# Substitutions in a minibinder against RNA polymerase subunit sigma-24

The target is RNA polymerase subunit sigma-24 from Bacillota.

Target sequence: MKGGKVVKTAVFKNIQMERKMDLALLAKNGDKEAFSSLIQENKRNLYRVAKGILHHEADVEDAIQITILKAYENISKLRVADYFKTWLIRILINECKSMLRKRYRTVYLDNSNHETASVEDTYENLELQEALYSLKEKLRIVTVLFYYEDLSTKEIAKILSIPEGTVRSRLSKARILLQIKLSEIRKEQ

Starting binder sequence: MKRKKKIKRILMKNIYSYFKILRELEEEKESSSDSEEKEEISKKIEYVLELIDKLLKLFFKLD

Here is the predicted structure of the unmutated complex.
């Protein structure tokens, strides 16, 4: 029986989870270094999620900054059973939605600064990012949460306060639209 | 990092190929009049969707 190696792996994983819970408990109790460490562990993820949802770099930076501030103000309310990452992402999604609502949809004209992808990006990266941005808000949010953050459809449903079936149908539609958009891009090659 | 760029290129090539296969399977299912054949094609479609999901998750994790 090969139980020894598997047992060691399970013990190591449990120790790592206990350390993450200790940081969250310390942060809940006012430990600023623990809070900063939790944010640093998630800052890249916050940026990727916000960038996938929002169109303007200034809005991305604002959403992240507001999210960190609200997380700091409300960390004491984090339940022991909740994971810090999922809780933090919920705050970010709410800020992203708020910023999208604030962008006027009527005849209000605003010359927003264009911020393009870095010239160092590959063709393949730009093509998938372009396809992602072509999705409407509701589809784009579930797509970003599912693929960027590896969240289950059940977790996404909880974060967005929608039925899991709605998450599944949005993901199904998003895949179809991504397929169509990527096919259009590739025809010119 | 150059290693990330190379891996992302390989992943994107595979993602595109599986999307093409998915489209072909969907067309085959649409043109089929046999319910047993449609069921078999549907199983292949689900398998290809699972592969696409895994590849997309890997691709975005490299960002």
């Amino acid at each position: 029986m090969k139980g020894g190696k598997v047992v060691k792996t399970a013990v190591f994983k449990n120790i790592q989870m206990e350390r993450k819970m200790d940081l969250a408990l310390l942060a809940k109790n006012g430990d600023k270094e623990a809070f900063s460490s939790l944010i640093q562990e998630n800052k890249r993820n916050l940026y990727r999620v916000a960038k996938g949802i929002l169109h303007h770099e200034a809005d991305v930076e604002d959403a992240i900054q507001i999210t960190i501030l609200k997380a700091y103000e409300n960390i004491s309310k984090l339940r022991v059973a909740d994971y810090f990452k999922t809780w933090l992402i919920r705050i970010l999604i709410n800020e992203c939605k708020s910023m999208l609502r604030k962008r006027y949809r009527t005849v209000y004209l605003d010359n927003s600064n264009h911020e393009t992808a870095s010239v160092e990006d590959t063709y393949e990266n730009l093509e998938l990012q372009e396809a992602l941005y072509s999705l409407k808000e509701k589809l784009r949010i579930v797509t970003v949460l599912f693929y960027y953050e590896d969240l289950s459809t059940k977790e996404i449903a909880k974060i967005l306060s929608i039925p899991e079936g709605t998450v599944r149908s949005r993901l199904s539609k998003a895949r179809i639209l991504l397929q169509i958009k990527l096919s259009e891009i590739r025809k010119e090659q | 990092m150059k290693r990330k760029k190379k891996i992302k290129r390989i992943l994107m090539k595979n993602i595109y190929s599986y999307f093409k296969i998915l489209r072909e399977l969907e067309e085959e299912k649409e043109s089929s009049s046999d319910s047993e054949e449609k069921e078999e094609i549907s199983k292949k479609i689900e398998y290809v969707l699972e592969l696409i999901d895994k590849l997309l998750k890997l691709f975005f994790k490299l960002d």

All structures and binding outcomes here are computer predictions, not measurements.

## The face around target Y147 and Y148

The first mutant combines F19W, L49E and F60Y. In the starting binder, F19 on helix 1 lies against target Q179 and L182, with a backbone hydrogen bond to Q179. On helix 2, L49 grazes target R175, and F60 rests on L128, Y147 and Y148. What do these substitutions do to predicted affinity?

Result: They lower it. The mutant cannot be placed reliably on the target, so its contacts offer no explanation. The enlarged aromatic side chains may fit poorly, or the new charge may be unwelcome. The starting design remains the current lead.

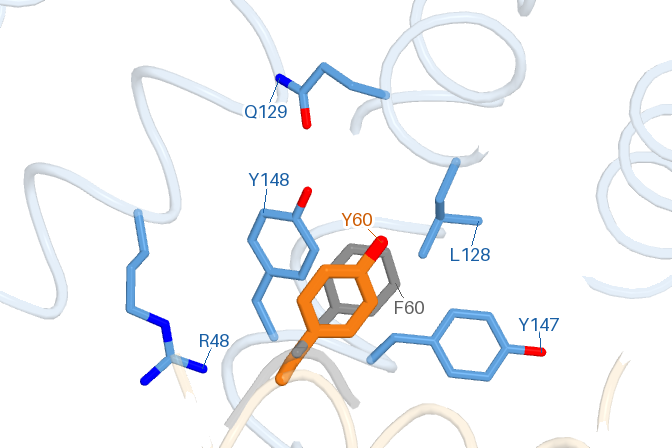
Binder F60Y near target L128, Y147 and Y148, with the old side chain in gray, the new one in orange and target residues in blue. The close-ups each come from a single predicted structure, whose polar contacts are dashed; the discussion ignores those that don't recur across predictions.

F60A removes that helix 2 ring, while D63L replaces the binder's C-terminal aspartate, which only brushes target R44, N125 and Q129. Is this mutant predicted to bind worse than the current lead?

Result: No, it is predicted to bind better and becomes the current lead. A60 touches target Y148, while L63 settles against N125 and Y148 and hydrogen bonds through its backbone to R44. Binder R9 and F59 come to rest on target E124, although M12 loses L128 and L182, and L56 loses L128. Removing the ring may let the leucine reach Y148, but neither substitution can be credited alone.

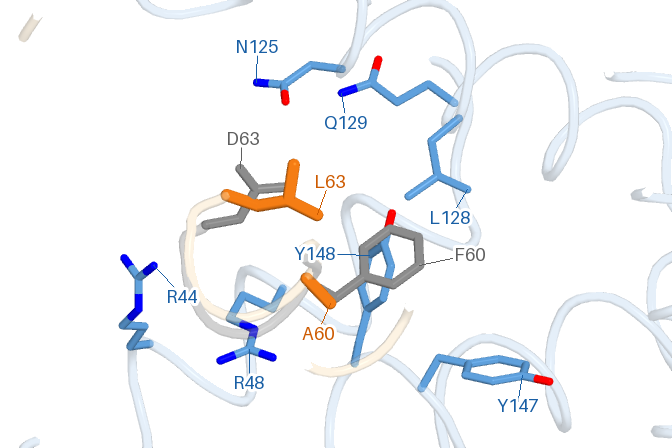
Binder F60A and D63L beside target R44, N125, L128, Y147 and Y148.

## The flanks at target R175 and E124, and the binder's outer surface

L49T puts a smaller, polar side chain where the binder's leucine hardly reaches target R175. Can it be regarded as beneficial for predicted binding?

Result: Yes, the prediction improves, and T49 is carried forward. The threonine sits against target R175, while binder K8 loses its packing against N125. A compact side chain with a hydroxyl plausibly suits the edge of a charged arginine better than leucine does.

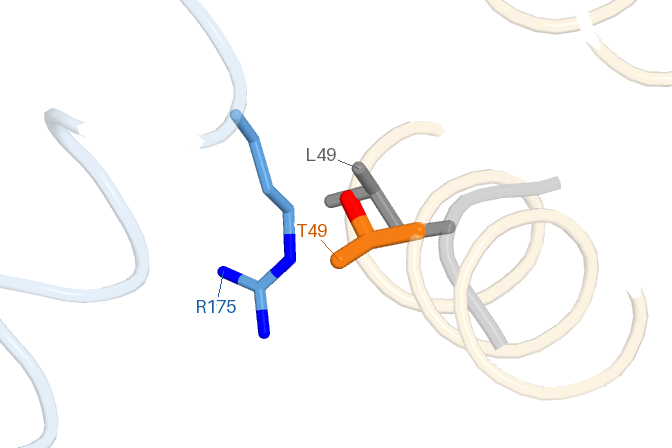
Binder L49T next to target R175.

Binder L56 on helix 2 leans on target Y147, whereas R3 on helix 1 and D34 in the connecting loop make no lasting target contact. Suppose R3M, D34S and L56M are introduced. What happens to predicted binding?

Result: It changes little, and the current lead stays. M56 still meets target Y147, and M3 and S34 stay clear of the target. Methionine, flexible and close to leucine in size, seems able to do the same job.

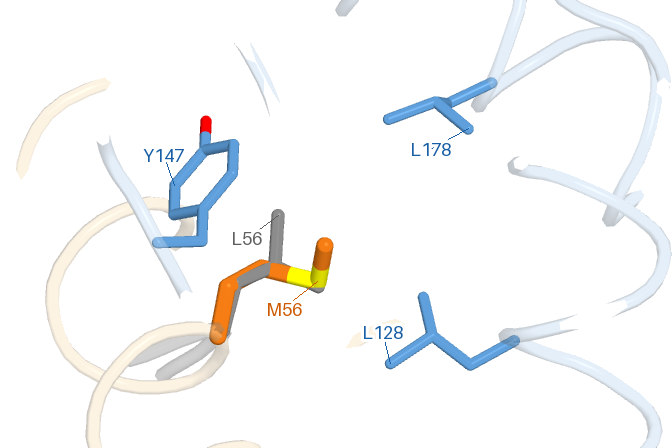
Binder L56M among target L128, Y147 and L178.

On helix 1, binder R9 forms a salt bridge with target E124, and L22 has no stable partner on the target. With R9K and L22F, is the modelled complex more or less stable?

Result: More stable, and both substitutions join the current lead. K9 lies against target E124 without the salt bridge, F22 reaches I176, and the backbone of binder A60 gains a hydrogen bond to R48. Extending a ring to a hydrophobic isoleucine is a plausible source of the gain, though the lysine may contribute too.

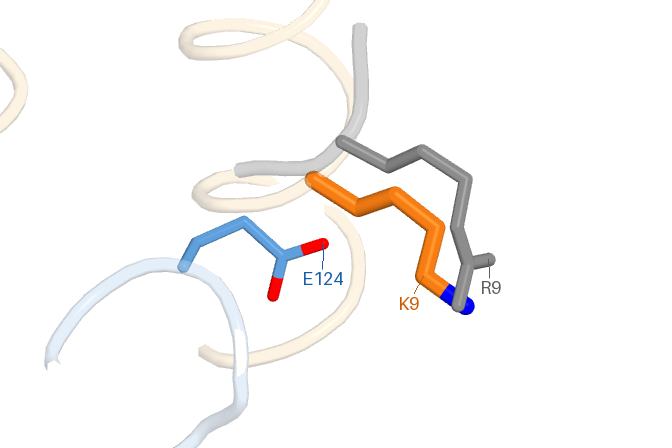
Binder R9K beside target E124.

E46D shortens an acidic side chain on binder helix 2 that does not engage the target. What does it do to predicted affinity?

Result: It leaves it essentially unchanged and is not kept. D46 is also out of contact. The hydrogen bond from binder A60 to target R48 disappears, which suggests that this bond is not decisive.

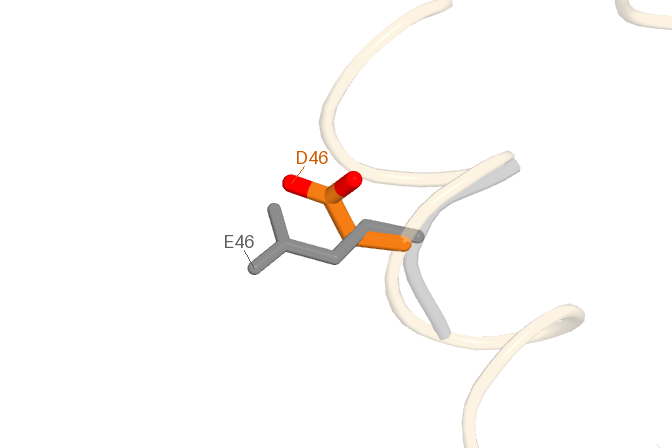
Binder E46D, with no target residue near enough to be drawn.

M1S changes the binder's N-terminal residue, which has no persistent contact with the target. Is this mutant predicted to bind worse than the current lead?

Result: No, it is about equivalent, and M1 stays. Serine finds no partner either, so this end of the chain probably has little bearing on the interface.

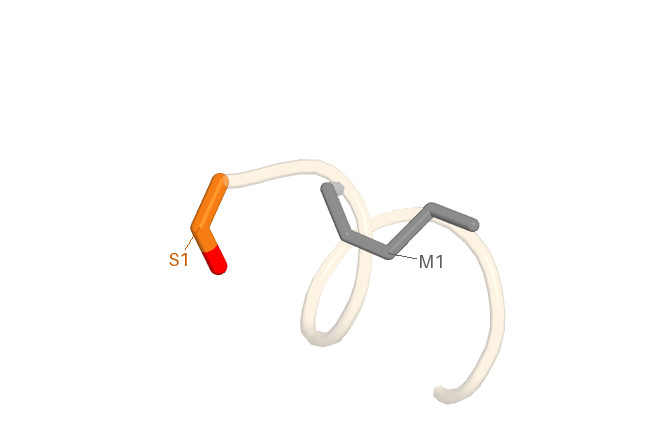
Binder M1S, with the old binder laid onto the new pose and no target residue close enough to show.

## Where the two helices meet the target

Near the end of helix 2, binder F59 covers target E124 and L128, while A60 touches Y148 and makes its backbone hydrogen bond to R48. Can F59V with A60W be regarded as beneficial?

Result: No, the pair is predicted to be strongly detrimental and is dropped. V59 retains target L128 but loses E124. W60 spreads over L128, Y147 and Y148, hydrogen bonding to Y148 instead of R48, and binder M12 regains L128. Added contacts need not mean a better fit: tryptophan may disturb how the helix sits, or the ring at 59 may be missed.

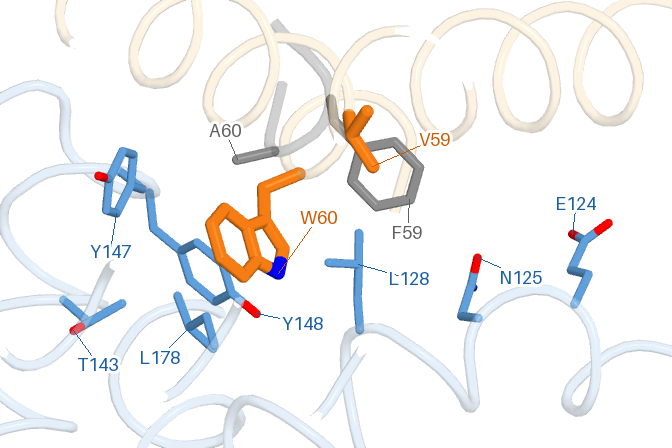
Binder A60W and F59V among target E124, L128, Y147 and Y148.

Binder R23 on helix 1 rests against target Q179. On helix 2, E39 is away from the interface and K61 only skims target R48. Suppose R23G, E39K and K61A are introduced. What happens to predicted binding?

Result: It weakens, so the current lead stands. G23 scarcely reaches target Q179, K39 makes no contact, and A61 still skims R48. Binder F22 gains R175 and Q179, while K8 loses its hydrogen bond to N125. That lost bond could matter, but the contacts do not single out a substitution.

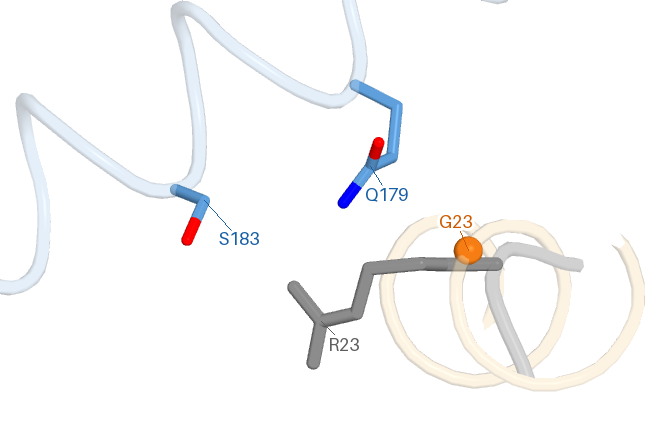
Binder R23G near target Q179 and S183.

Binder D53, on helix 2, nestles against target F146 and Y147, hydrogen bonds to Y147 and forms a salt bridge with R175. If D53K goes in with K61Y, which replaces the lysine skimming R48, is the modelled complex more or less stable?

Result: Much less stable, and neither is kept. No dependable binding arrangement emerges. Charge reversal is the likely cause, since lysine would face the positive R175 in place of a salt bridge, but an effect of the tyrosine cannot be excluded.

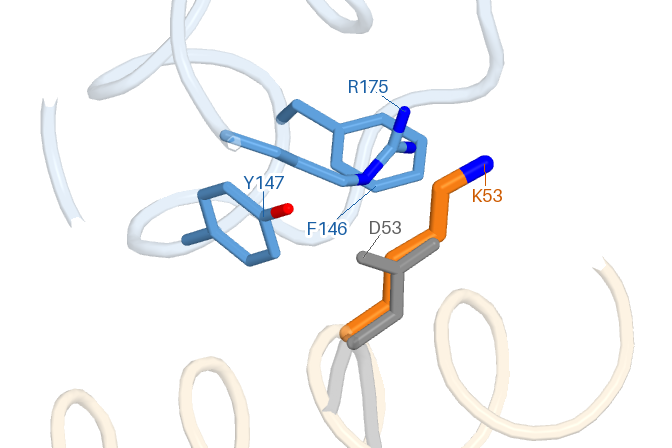
Binder D53K, laid onto the earlier design's pose, beside target F146, Y147 and R175.

K8G removes the helix 1 side chain that hydrogen bonds to target N125, and A60G removes the methyl group that meets Y148. What does the pair do to predicted affinity?

Result: It lowers it sharply, and the mutant is set aside. G8 only brushes target E124, G60 makes faint contact with R48, Y147 and Y148, and binder L63 slips off N125. Glycine offers no side chain and tends to destabilize helices, so lost contacts and added flexibility may both play a part.

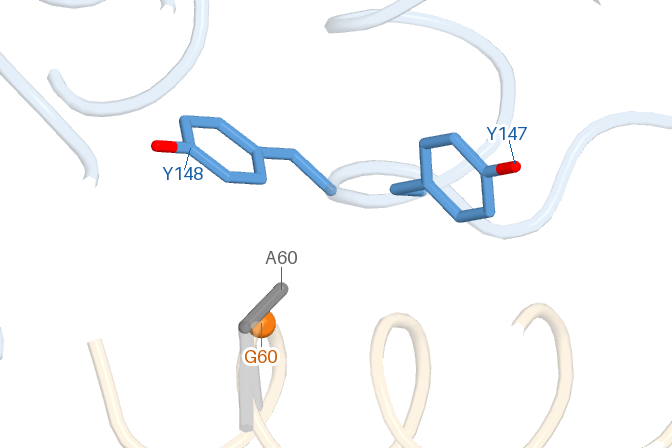
Binder A60G facing target Y147 and Y148.

Binder M12 on helix 1 lies along target E124, and K61 is still only marginally in touch with R48. Is the M12I and K61A mutant predicted to bind worse than the current lead?

Result: Yes, far worse, and it is discarded. Its position on the target is too uncertain to read contacts from. The earlier mutant containing K61A still docked, which casts suspicion on the shorter, branched isoleucine, although the accompanying substitutions differ.

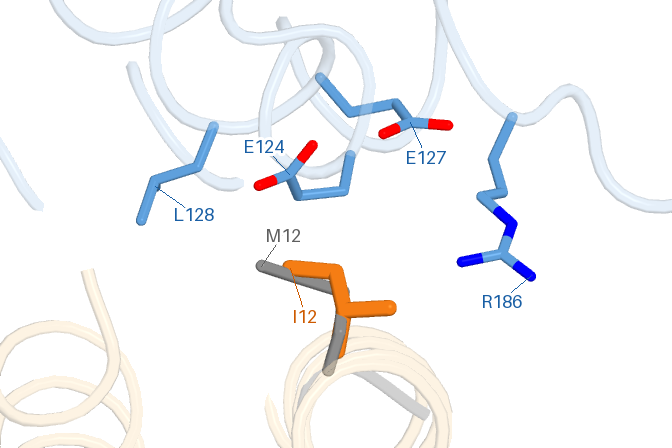
Binder M12I near target E124, E127, L128 and R186.

## From the binder's C-terminus to the surface around target Q179

Binder L63 fits against target N125 and Y148, with its backbone hydrogen bonded to R44. Can L63F be regarded as beneficial?

Result: No, it is highly detrimental to predicted binding, and L63 stays. F63 moves to target E124 and makes a backbone hydrogen bond to N125, giving up R44 and Y148. Binder K8 switches its hydrogen bond from N125 to the E124 backbone, F19 loses L182, and K4 moves away from the like-charged R44. The rigid ring apparently cannot take leucine's place, and the disturbance spreads to helix 1.

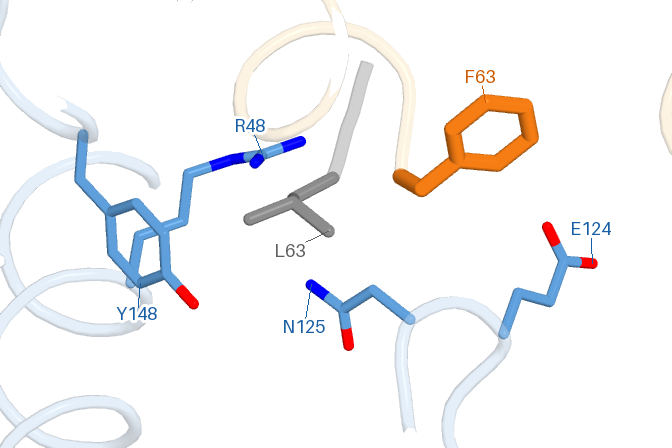
Binder L63F among target R48, E124, N125 and Y148.

Suppose L56F is introduced, enlarging the helix 2 side chain that leans on target Y147. What happens to predicted binding?

Result: It weakens, and leucine is retained. F56 touches target L128 as well as Y147, so the contacts alone do not explain the decline. Since methionine appears tolerated, the site may favor a moderately sized aliphatic chain over a rigid ring.

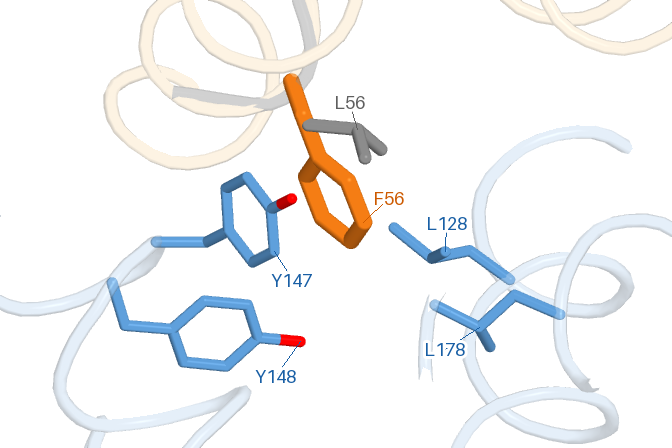
Binder L56F beside target L128, Y147, Y148 and L178.

In the current lead, binder F19 spans target R175, Q179 and L182, and T49 also meets R175. With F19Q and T49Q, is the modelled complex more or less stable?

Result: Less stable, so neither is adopted. Q49 still reaches target R175, but Q19 retains only Q179, and binder F22 loses I176. Glutamine probably cannot replace the ring's broad nonpolar surface, though the change at 49 may share the blame.

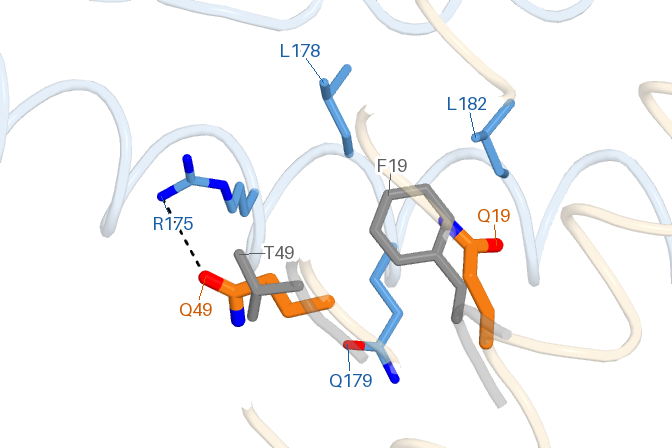
Binder F19Q and T49Q facing target R175, L178, Q179 and L182.

Binder F22 touches target I176, F59 covers E124 and L128, and A60 meets Y148 and R48. What do F22L, F59Y and A60L together do to predicted affinity?

Result: They lower it greatly, and the current lead is unchanged. L22 falls out of contact. Y59 keeps target L128 and hydrogen bonds to the E124 backbone, while L60 reaches L128, Y147 and Y148. The bonds from binder 60 to R48 and from L63 to R44 vanish, R23 leaves Q179, and K4 moves away from R44. As with tryptophan, bulk at 60 may unseat the end of the helix, but its effect is not isolated.

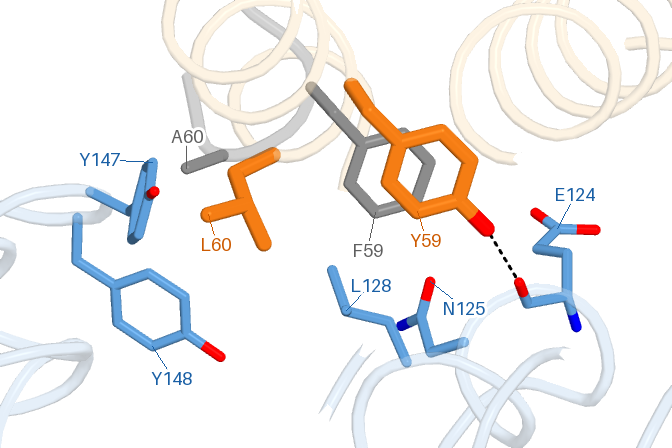
Binder A60L and F59Y among target E124, L128, Y147 and Y148.

R23G again removes the side chain resting on target Q179, now alongside K29R on helix 1 and K43A on helix 2, where neither lysine engages the target. Is this mutant predicted to bind worse than the current lead?

Result: No, it is predicted to bind better, and all three substitutions are kept. G23 hardly touches target Q179, and R29 and A43 make no contact. Binder F22 gains R175 and Q179, as in the other R23G mutant, so removing the arginine may make room for the ring. This time K8 keeps its bond to N125. The opposite outcomes show that the accompanying substitutions matter, and glycine cannot take sole credit.

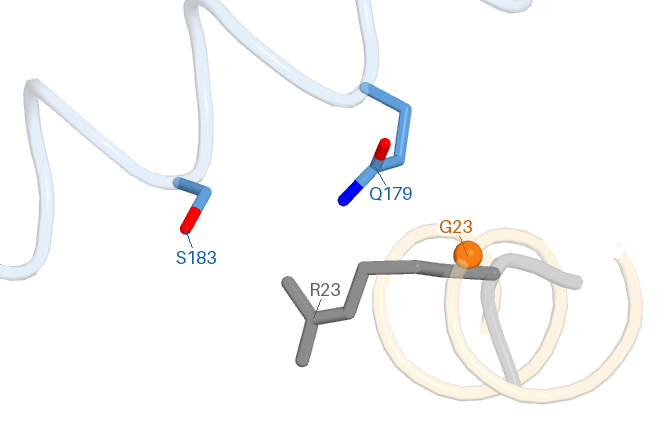
Binder R23G beside target Q179 and S183.

## The whole interface

The best design carries R9K, L22F, R23G, K29R, K43A, L49T, F60A and D63L. It is predicted to bind far better than the starting design, with a confidently modelled interface.

Final binder sequence: MKRKKKIKKILMKNIYSYFKIFGELEEERESSSDSEEKEEISAKIEYVTELIDKLLKLFAKLL

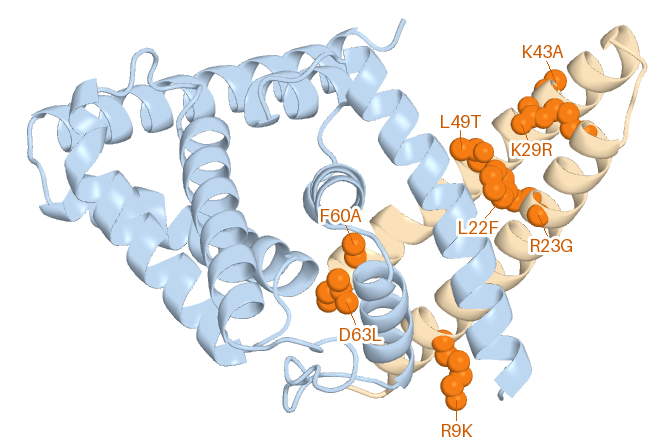
The final complex, with the target in pale blue, the binder in pale orange and side chains that differ from the start as orange spheres.

On binder helix 1, the predictions favor phenylalanines at 19 and 22, covering the target surface from R175 to L182. They also favor keeping K8 hydrogen bonded to target N125 and a flexible M12 against E124. Binder Y16, never varied, meets target E127, L182 and R186.

On helix 2, they favor a compact threonine at 49 and an acidic D53 beside target R175, leucine or methionine at 56 against Y147, and F59 over E124 and L128. Binder K57, also unvaried, forms a salt bridge with target D150. Alanine at 60 with leucine at 63 suits the area around target Y148.

The clearest things to avoid are phenylalanine at binder 56 or 63, each unfavorable alone. Combined substitutions also argue, less directly, against a positive charge at 53, glycine or bulk at 60, isoleucine at 12 and loss of the lysine at 8 or 61. Binder positions 1 and 46, and probably 3 and 34, make little difference to predicted binding with the residues tried.